The target was a bacterial protein containing a peptidase S24/S26A/S26B/S26C domain. The site addressed by the binder, an antibody Fv, spanned helix, strands and loops, and mixed aromatic side chains with many basic ones.

Target sequence: MSKNRKEEVLRGREAYKARLASGQHVKFREKGNSMVPKIYSNQECEYAPVTDADQVQKGDIVWCKVRGSHFTHLVTGKKQEGGRWLFQISNNKGHVNGWVGIENVFARVVAIEGRPV

Starting design: VH: QVQLVQSGAEVKKPGASVKVSCKASGYTFTKHDINWVRQAPGQGLEWMGWIDPKYGDTDYAQKVQGRVTMTADTSTSTAYMDLRSLRSDDTAVYYCARLSYDDDTAYLDVWGQGTTVTVSS VL: DIVMTQTPLSLSVTPGQPASISCKSSQSLLDSFGINPLYWYLQKPGQPPQLLIYEGSNRASGVPDRFSGSGSGTDFTLKISRVEAEDVGIYYCMQNDDNRYTFGQGTKVEIK

A model of the two together, with the target as the first chain:
Amino acid sequence: MSKNRKEEVLRGREAYKARLASGQHVKFREKGNSMVPKIYSNQECEYAPVTDADQVQKGDIVWCKVRGSHFTHLVTGKKQEGGRWLFQISNNKGHVNGWVGIENVFARVVAIEGRPV
Amino acid sequence: QVQLVQSGAEVKKPGASVKVSCKASGYTFTKHDINWVRQAPGQGLEWMGWIDPKYGDTDYAQKVQGRVTMTADTSTSTAYMDLRSLRSDDTAVYYCARLSYDDDTAYLDVWGQGTTVTVSS
Amino acid sequence: DIVMTQTPLSLSVTPGQPASISCKSSQSLLDSFGINPLYWYLQKPGQPPQLLIYEGSNRASGVPDRFSGSGSGTDFTLKISRVEAEDVGIYYCMQNDDNRYTFGQGTKVEIK
Repeated sequence: MSKNRKEEVLRGREAYKARLASGQHVKFREKGNSMVPKIYSNQECEYAPVTDADQVQKGDIVWCKVRGSHFTHLVTGKKQEGGRWLFQISNNKGHVNGWVGIENVFARVVAIEGRPV
Repeated sequence: QVQLVQSGAEVKKPGASVKVSCKASGYTFTKHDINWVRQAPGQGLEWMGWIDPKYGDTDYAQKVQGRVTMTADTSTSTAYMDLRSLRSDDTAVYYCARLSYDDDTAYLDVWGQGTTVTVSS
Repeated sequence: DIVMTQTPLSLSVTPGQPASISCKSSQSLLDSFGINPLYWYLQKPGQPPQLLIYEGSNRASGVPDRFSGSGSGTDFTLKISRVEAEDVGIYYCMQNDDNRYTFGQGTKVEIK
């Protein structure tokens, strides 16, 4: 394996994470019904960057990573554990995805189909 | 030295219940989900669900929803899978498996030895 | 839940020859970021399954380059360019939708 010839192409999620890291909002759509009726399949969401825990509260909708999967889901809990903020992520059907730290919360939804939340 | 050691084989009649245990060692039990996967004779793997041992959250496959309960006892580092209202097509080897995370993906990296459950009249 | 269908269910291969396994999903796995959460595992005789390919086409650490994954949406393929004796076992595709997993039926690969 030659590490000198390795090609990397910035793709989908990483491109959006890079834009968020630079302070830019991003817009994208996701399919699925897990957030109905707050978000319907393929509705466009606008996401604002998240850089610290004070920006995320219970009731917010966030783009996050839980158990290796990415979701645009609801924050249903917020607590401190061992000096770190944790956020409970759930879909809008009552199913809990899990608890994650701020490093796994990339953005907060600020508009859905152009309508501010 | 990461290990998952499961309880022994079970023979059950239709309508009964079975509870399989999965004892973890060699790692911090609360840092990884435990998934349950079964394999009927001569068939492939079928995911049944997972439990987060730290917070107690679960998710179950549609086929077994309503008949399965997954639990974890953090004091003994043991996960349990309780399958009720057994039918003959529940005859299978039942595995527990640890979910390992990284930045790119999550996968089942350590598996128990399997527990044979036979359901026959 | 999403149904994963593998073909063939059994494959007998002369050592050194290629093998190809198809996996089809009941609905598209392609997400809005261009990622397919599709995985390939190998279960060698007497061993637990081990990850070969993640997210459609990426080899897991330590997996030989004779294994390659391709495809997108509903149709995925695992190829072994030169089957070796150590490649014997049952190959599964698995999908991950909202942390809900589904395996294909498996493809048993044997040396003839």

All structures and effects of mutation were predicted computationally, and none was measured. The prefixes H: and L: mark the antibody's heavy and light chains, while target residues carry no prefix. Numbering runs sequentially along each chain.

In the starting model, heavy-chain aspartates and aromatic rings gathered around the target's loop residue R67. CDR-L1 met the helix bearing R13 and Y16, and CDR-L3 lay against S69 and F71. This design was the first lead.

## Candidate 1: H:W50Q and L:F33R

Two aromatic residues were replaced: H:W50 in CDR-H2, which rested against R67, and L:F33 in CDR-L1, which nestled among G12, R13, Y16, F28 and W63. The candidate was predicted to bind far more weakly than the start. No reliable pose emerged. Losing either ring could have cost packing, and the new arginine may have repelled R13.

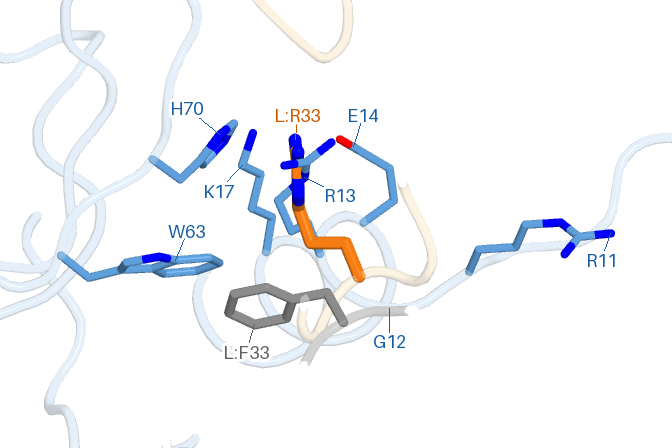
L:F33R laid onto the earlier pose near R13, W63 and H70, with the old side chain gray, the new one orange and target residues blue. Dashes in these pictures mark polar contacts in a single prediction; the discussion ignores those that don't recur across predictions.

## Candidate 2: H:A106E

Glutamate replaced a CDR-H3 alanine that only grazed R67 and G68. The mutation was expected to hurt. The complex could not be modelled with confidence, but a plausible reading was that the position lacked room for a long side chain, even an acid near an arginine.

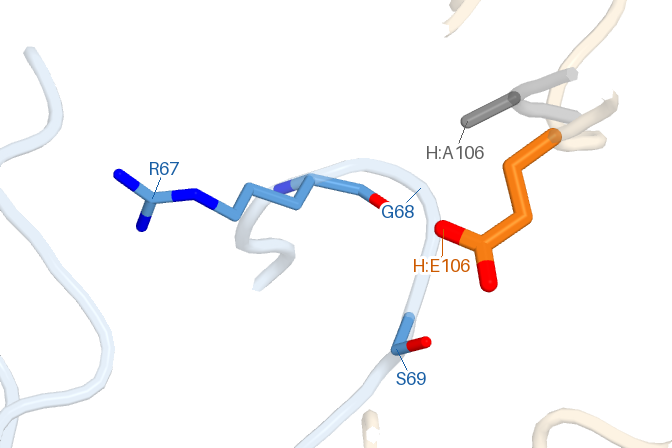
H:A106E beside target residues R67, G68 and S69.

## Candidate 3: L:N99D

In CDR-L3, an asparagine that hydrogen-bonded to S69 and lay against F71 became aspartate. This made a poorer predicted binder. Its placement was uncertain. Since the two side chains are nearly the same shape, the likely cost was holding a charge against F71, partly shielded from water.

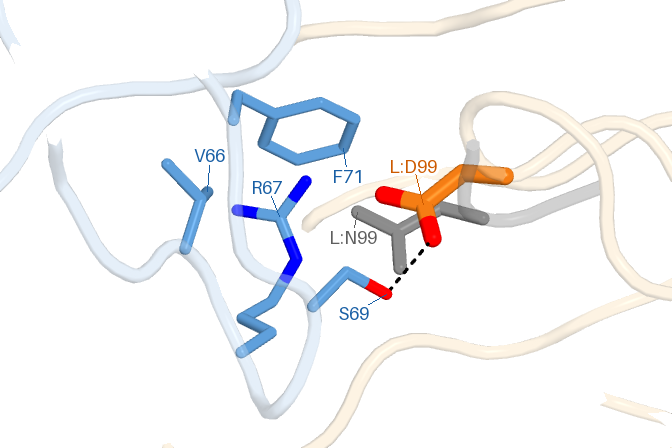
L:N99D with target residues V66, R67, S69 and F71.

## Candidate 4: L:G34D and L:N96L

L:G34 in CDR-L1 had no consistent contact with the target, and L:N96 in CDR-L3 hydrogen-bonded to S69. With both replaced, the antibody was predicted to bind far more tightly and became the current lead.

L:D34 formed a salt bridge with K31, while L:L96 merely brushed S69. L:S32 gained packing and a hydrogen bond with E30, and H:A106 settled against G68. The H:K54 salt bridge to E81 was lost, as was the packing of H:D59 on H95 and L:D98 on F71. The new charge pair was an attractive explanation, although neither mutation was tested alone.

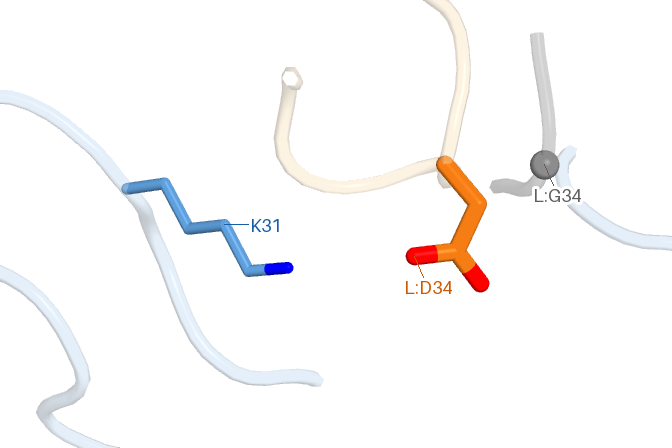
L:G34D and target residue K31.

## Candidate 5: H:D59T and L:D34W

These mutations removed two acids: H:D59 in CDR-H2, now hydrogen-bonded to H95, and L:D34, the partner of K31. The pair was expected to hurt badly. No dependable structure resulted. Tryptophan could not have kept the salt bridge and may have crowded the loop, and threonine may also have disturbed the bond to H95.

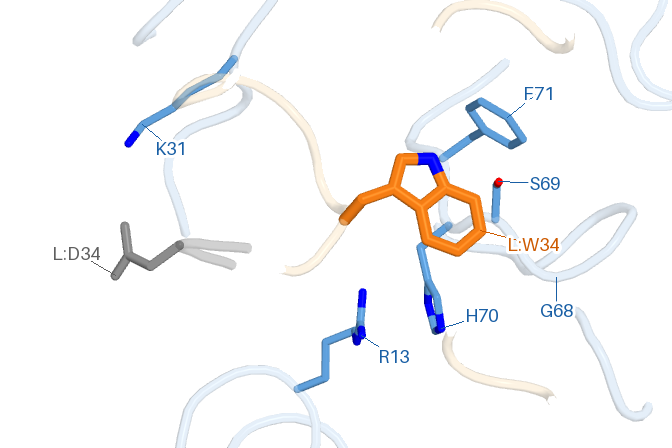
L:D34W laid onto the earlier pose, with target residues including R13, K31 and H70.

## Candidate 6: H:L99F and L:L30F

Two leucines became phenylalanines. H:L99 in CDR-H3 had leaned on R67, and L:L30 in CDR-L1 had scarcely reached K31. The result was a far poorer predicted binder than the current lead.

Both rings packed against those same partners, and L:F33 picked up G12, but L:S32 lost its hydrogen bond to the K31 backbone. The added bulk may have shifted the loops, trading a well-placed polar bond for less useful contact.

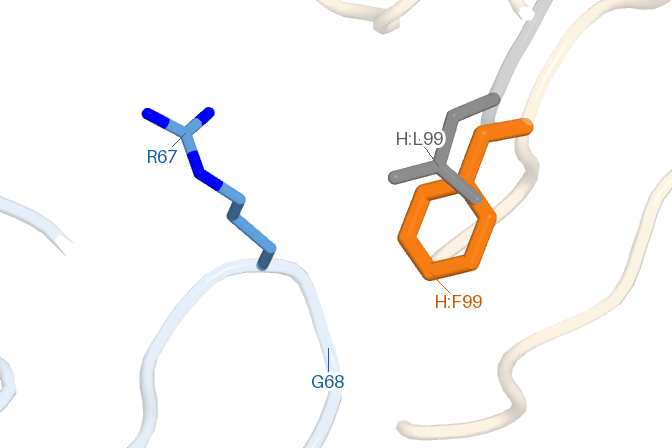
H:L99F next to target residues R67 and G68.

## Candidate 7: H:D33E

This mutation lengthened, by one methylene, a CDR-H1 acid that both lay against R67 and formed a salt bridge with it. The candidate was predicted to bind more weakly. Glutamate kept both interactions, so the contacts did not explain the loss. The shorter aspartate may have reached R67 with less strain.

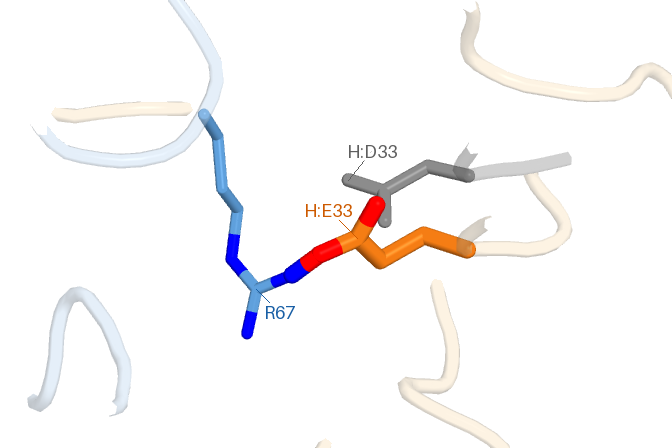
H:D33E and target residue R67.

## Candidate 8: H:L99I and L:D34N

The leucine against R67 became its branched isomer, and the aspartate paired with K31 became a neutral amide. Together, these changes were expected to hurt.

Each new residue made only glancing contact with its partner. H:D57 gained a salt bridge to R67, but H:D33 stopped packing there and the H:D103 backbone lost a hydrogen bond to K65. Leucine's shape, aspartate's charge or both had probably mattered.

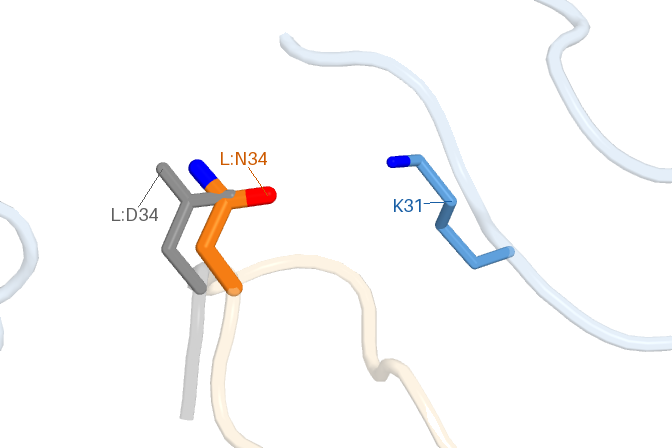
L:D34N and target residue K31.

## Candidate 9: H:D104Y and L:D98I

Both mutations replaced aspartates. H:D104 in CDR-H3 held R13 through a salt bridge, packing and a backbone hydrogen bond, and also bonded to H70, although it sat near the like-charged E14. L:D98 in CDR-L3 hydrogen-bonded to N91, H95 and N97. The candidate was a much poorer predicted binder. It had no trustworthy pose, but any relief of repulsion from E14 was presumably outweighed by damage to one or both polar networks.

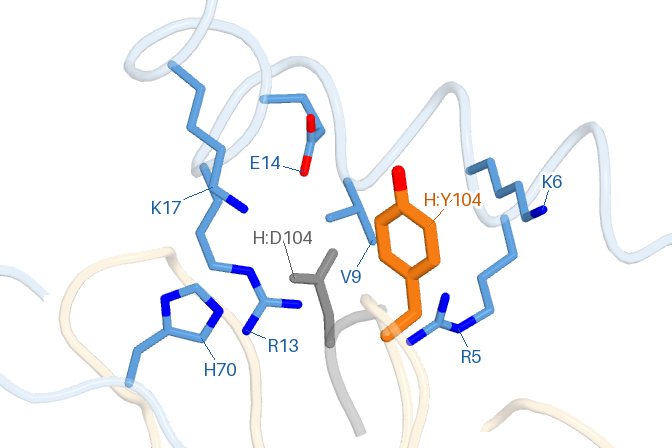
H:D104Y among target residues including R13, E14, K17 and H70.

## Candidate 10: H:L99K and L:F33L

Lysine replaced the leucine beside R67, and leucine replaced the ring that touched R13, Y16, F28, W63 and H70. This antibody was predicted to bind far more weakly. Its position on the target was unresolved. A positive charge could have repelled R67, and leucine may have underfilled the aromatic pocket.

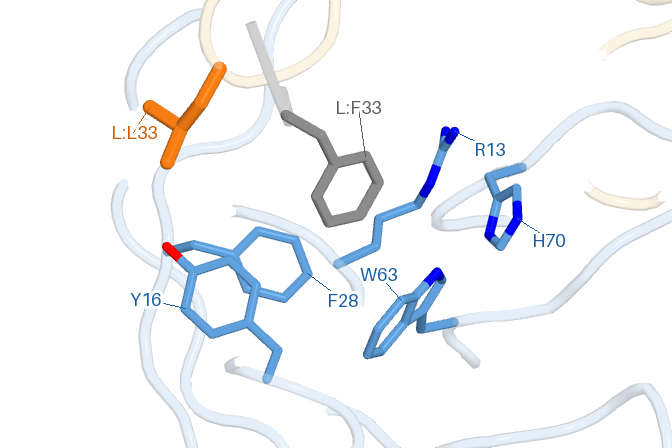
L:F33L laid onto the earlier pose among R13, Y16, F28, W63 and H70.

## Candidate 11: L:S32G

Glycine replaced a CDR-L1 serine that lay against F28 and E30 and hydrogen-bonded to E30 and the backbone of R29 and K31. The mutation was expected to hurt severely. No confident model of the complex was obtained. Removing the hydroxyl probably cost hydrogen bonds, and glycine's flexibility may have loosened the loop carrying L:F33 and L:D34.

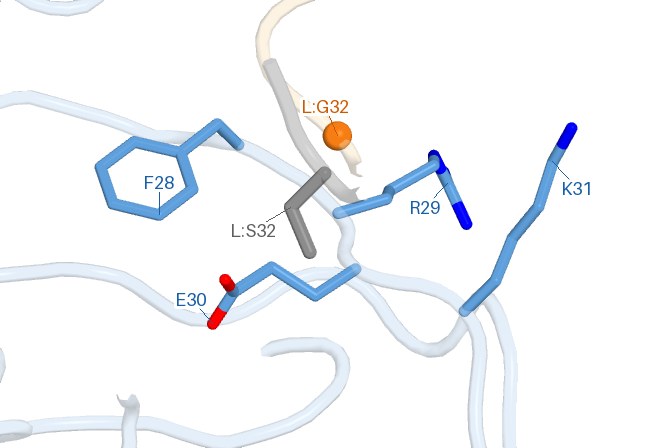
L:S32G alongside target residues F28, R29, E30 and K31.

## Candidate 12: H:T105D and L:N99L

H:T105 in CDR-H3 only skimmed G68. In the current lead, L:N99 contacted R67 and F71 and hydrogen-bonded to N97 and the V66 backbone. Replacing both left predicted binding about unchanged, and neither mutation was kept.

H:D105 remained peripheral, while L:L99 rested on F71 and N97. H:K54 and H:Y55 gained contacts with E81, as H:A106 lost its packing on G68 and L:D98 loosened its hold on H95. Gains and losses may have cancelled. Set beside L:N99D, this suggested that the F71 surface accepted neutral side chains more readily than an acid.

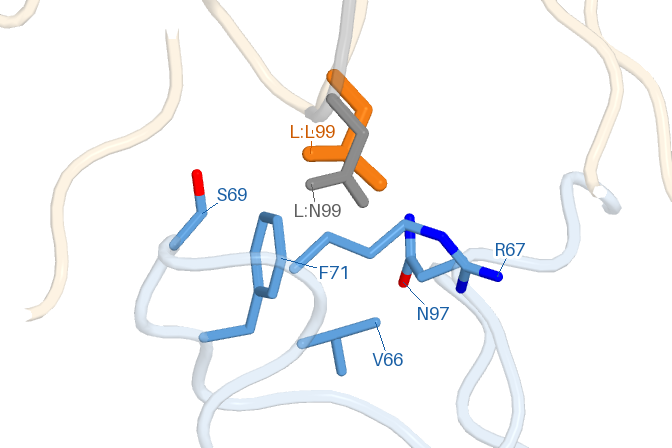
L:N99L with target residues including V66, R67, F71 and N97.

## Candidate 13: H:Y101D and L:P37K

Aspartate replaced a CDR-H3 tyrosine lying against R67 and G68, and lysine replaced a CDR-L1 proline with no stable target contact. The combination was expected to help, and it became the current lead.

H:D101 made no lasting contact, and L:K37 only grazed G68 and S69. H:D57 gained packing on W99, while hydrogen bonds to H95 and K65 were lost. These contacts did not account for the improvement, which may have come from loop shape or longer-range electrostatics.

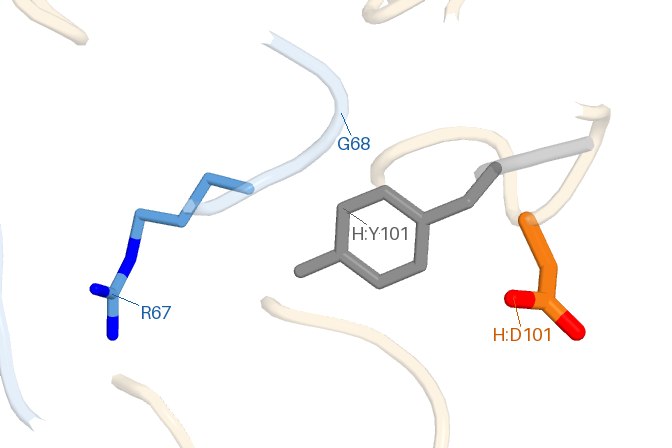
H:Y101D with target residues R67 and G68.

## Candidate 14: L:F33W

This mutation enlarged the CDR-L1 ring seated among R13, Y16, F28, W63 and H70. It gave a better predicted binder and was carried forward. Tryptophan retained all those neighbours and also reached F71, suggesting that the indole filled the pocket more completely. Because it was made alone, this mutation could take the credit.

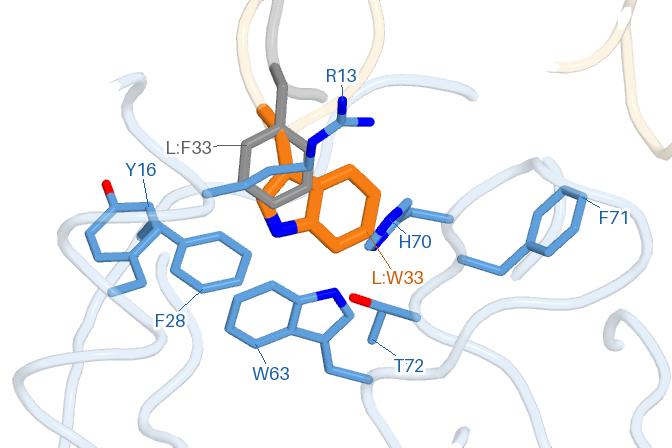
L:F33W among target residues including R13, Y16, F28, W63, H70 and F71.

## The resulting design

Candidate 14 was the best of the series and was predicted to bind far more tightly than the start, with a confidently modelled interface. It carried H:Y101D, L:F33W, L:G34D, L:P37K and L:N96L.

Final design: VH: QVQLVQSGAEVKKPGASVKVSCKASGYTFTKHDINWVRQAPGQGLEWMGWIDPKYGDTDYAQKVQGRVTMTADTSTSTAYMDLRSLRSDDTAVYYCARLSDDDDTAYLDVWGQGTTVTVSS VL: DIVMTQTPLSLSVTPGQPASISCKSSQSLLDSWDINKLYWYLQKPGQPPQLLIYEGSNRASGVPDRFSGSGSGTDFTLKISRVEAEDVGIYYCMQLDDNRYTFGQGTKVEIK

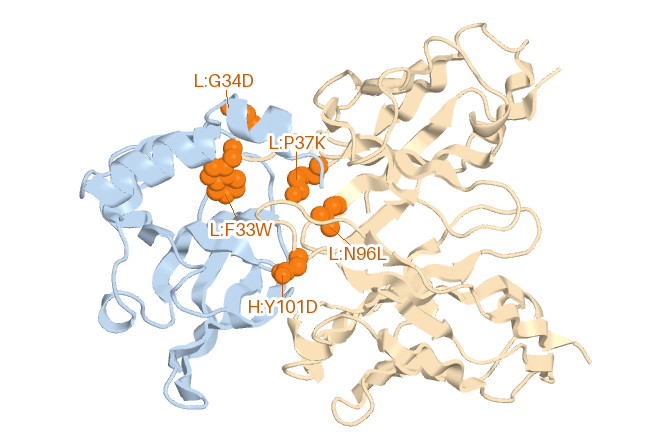
The whole final complex, with the target pale blue, the binder pale orange and side chains that differ from the start as orange spheres.

The predictions favored a closely fitted CDR-L1: serine at L:32 to bond with E30 and the neighbouring backbone, a large aromatic at L:33, preferably tryptophan, and an acid at L:34 facing K31. Around R67, the preferred design had short acids at H:33 and H:52, with packing from H:W50 and H:L99 and a small residue at H:106. H:D104 tied CDR-H3 to R13, K17, K65 and H70, while L:D98 bonded to N91, H95 and N97, and a neutral L:99 lay against F71.

The predictions disfavored extra bulk near R67, an acid at H:106 or L:99, positive charge at H:99 or L:33, and removal of the serine or the well-connected aspartates. The evidence was most direct at H:33, H:106, L:32, L:33 and L:99, each of which was mutated alone; the other preferences rested on paired mutations or modelled contacts.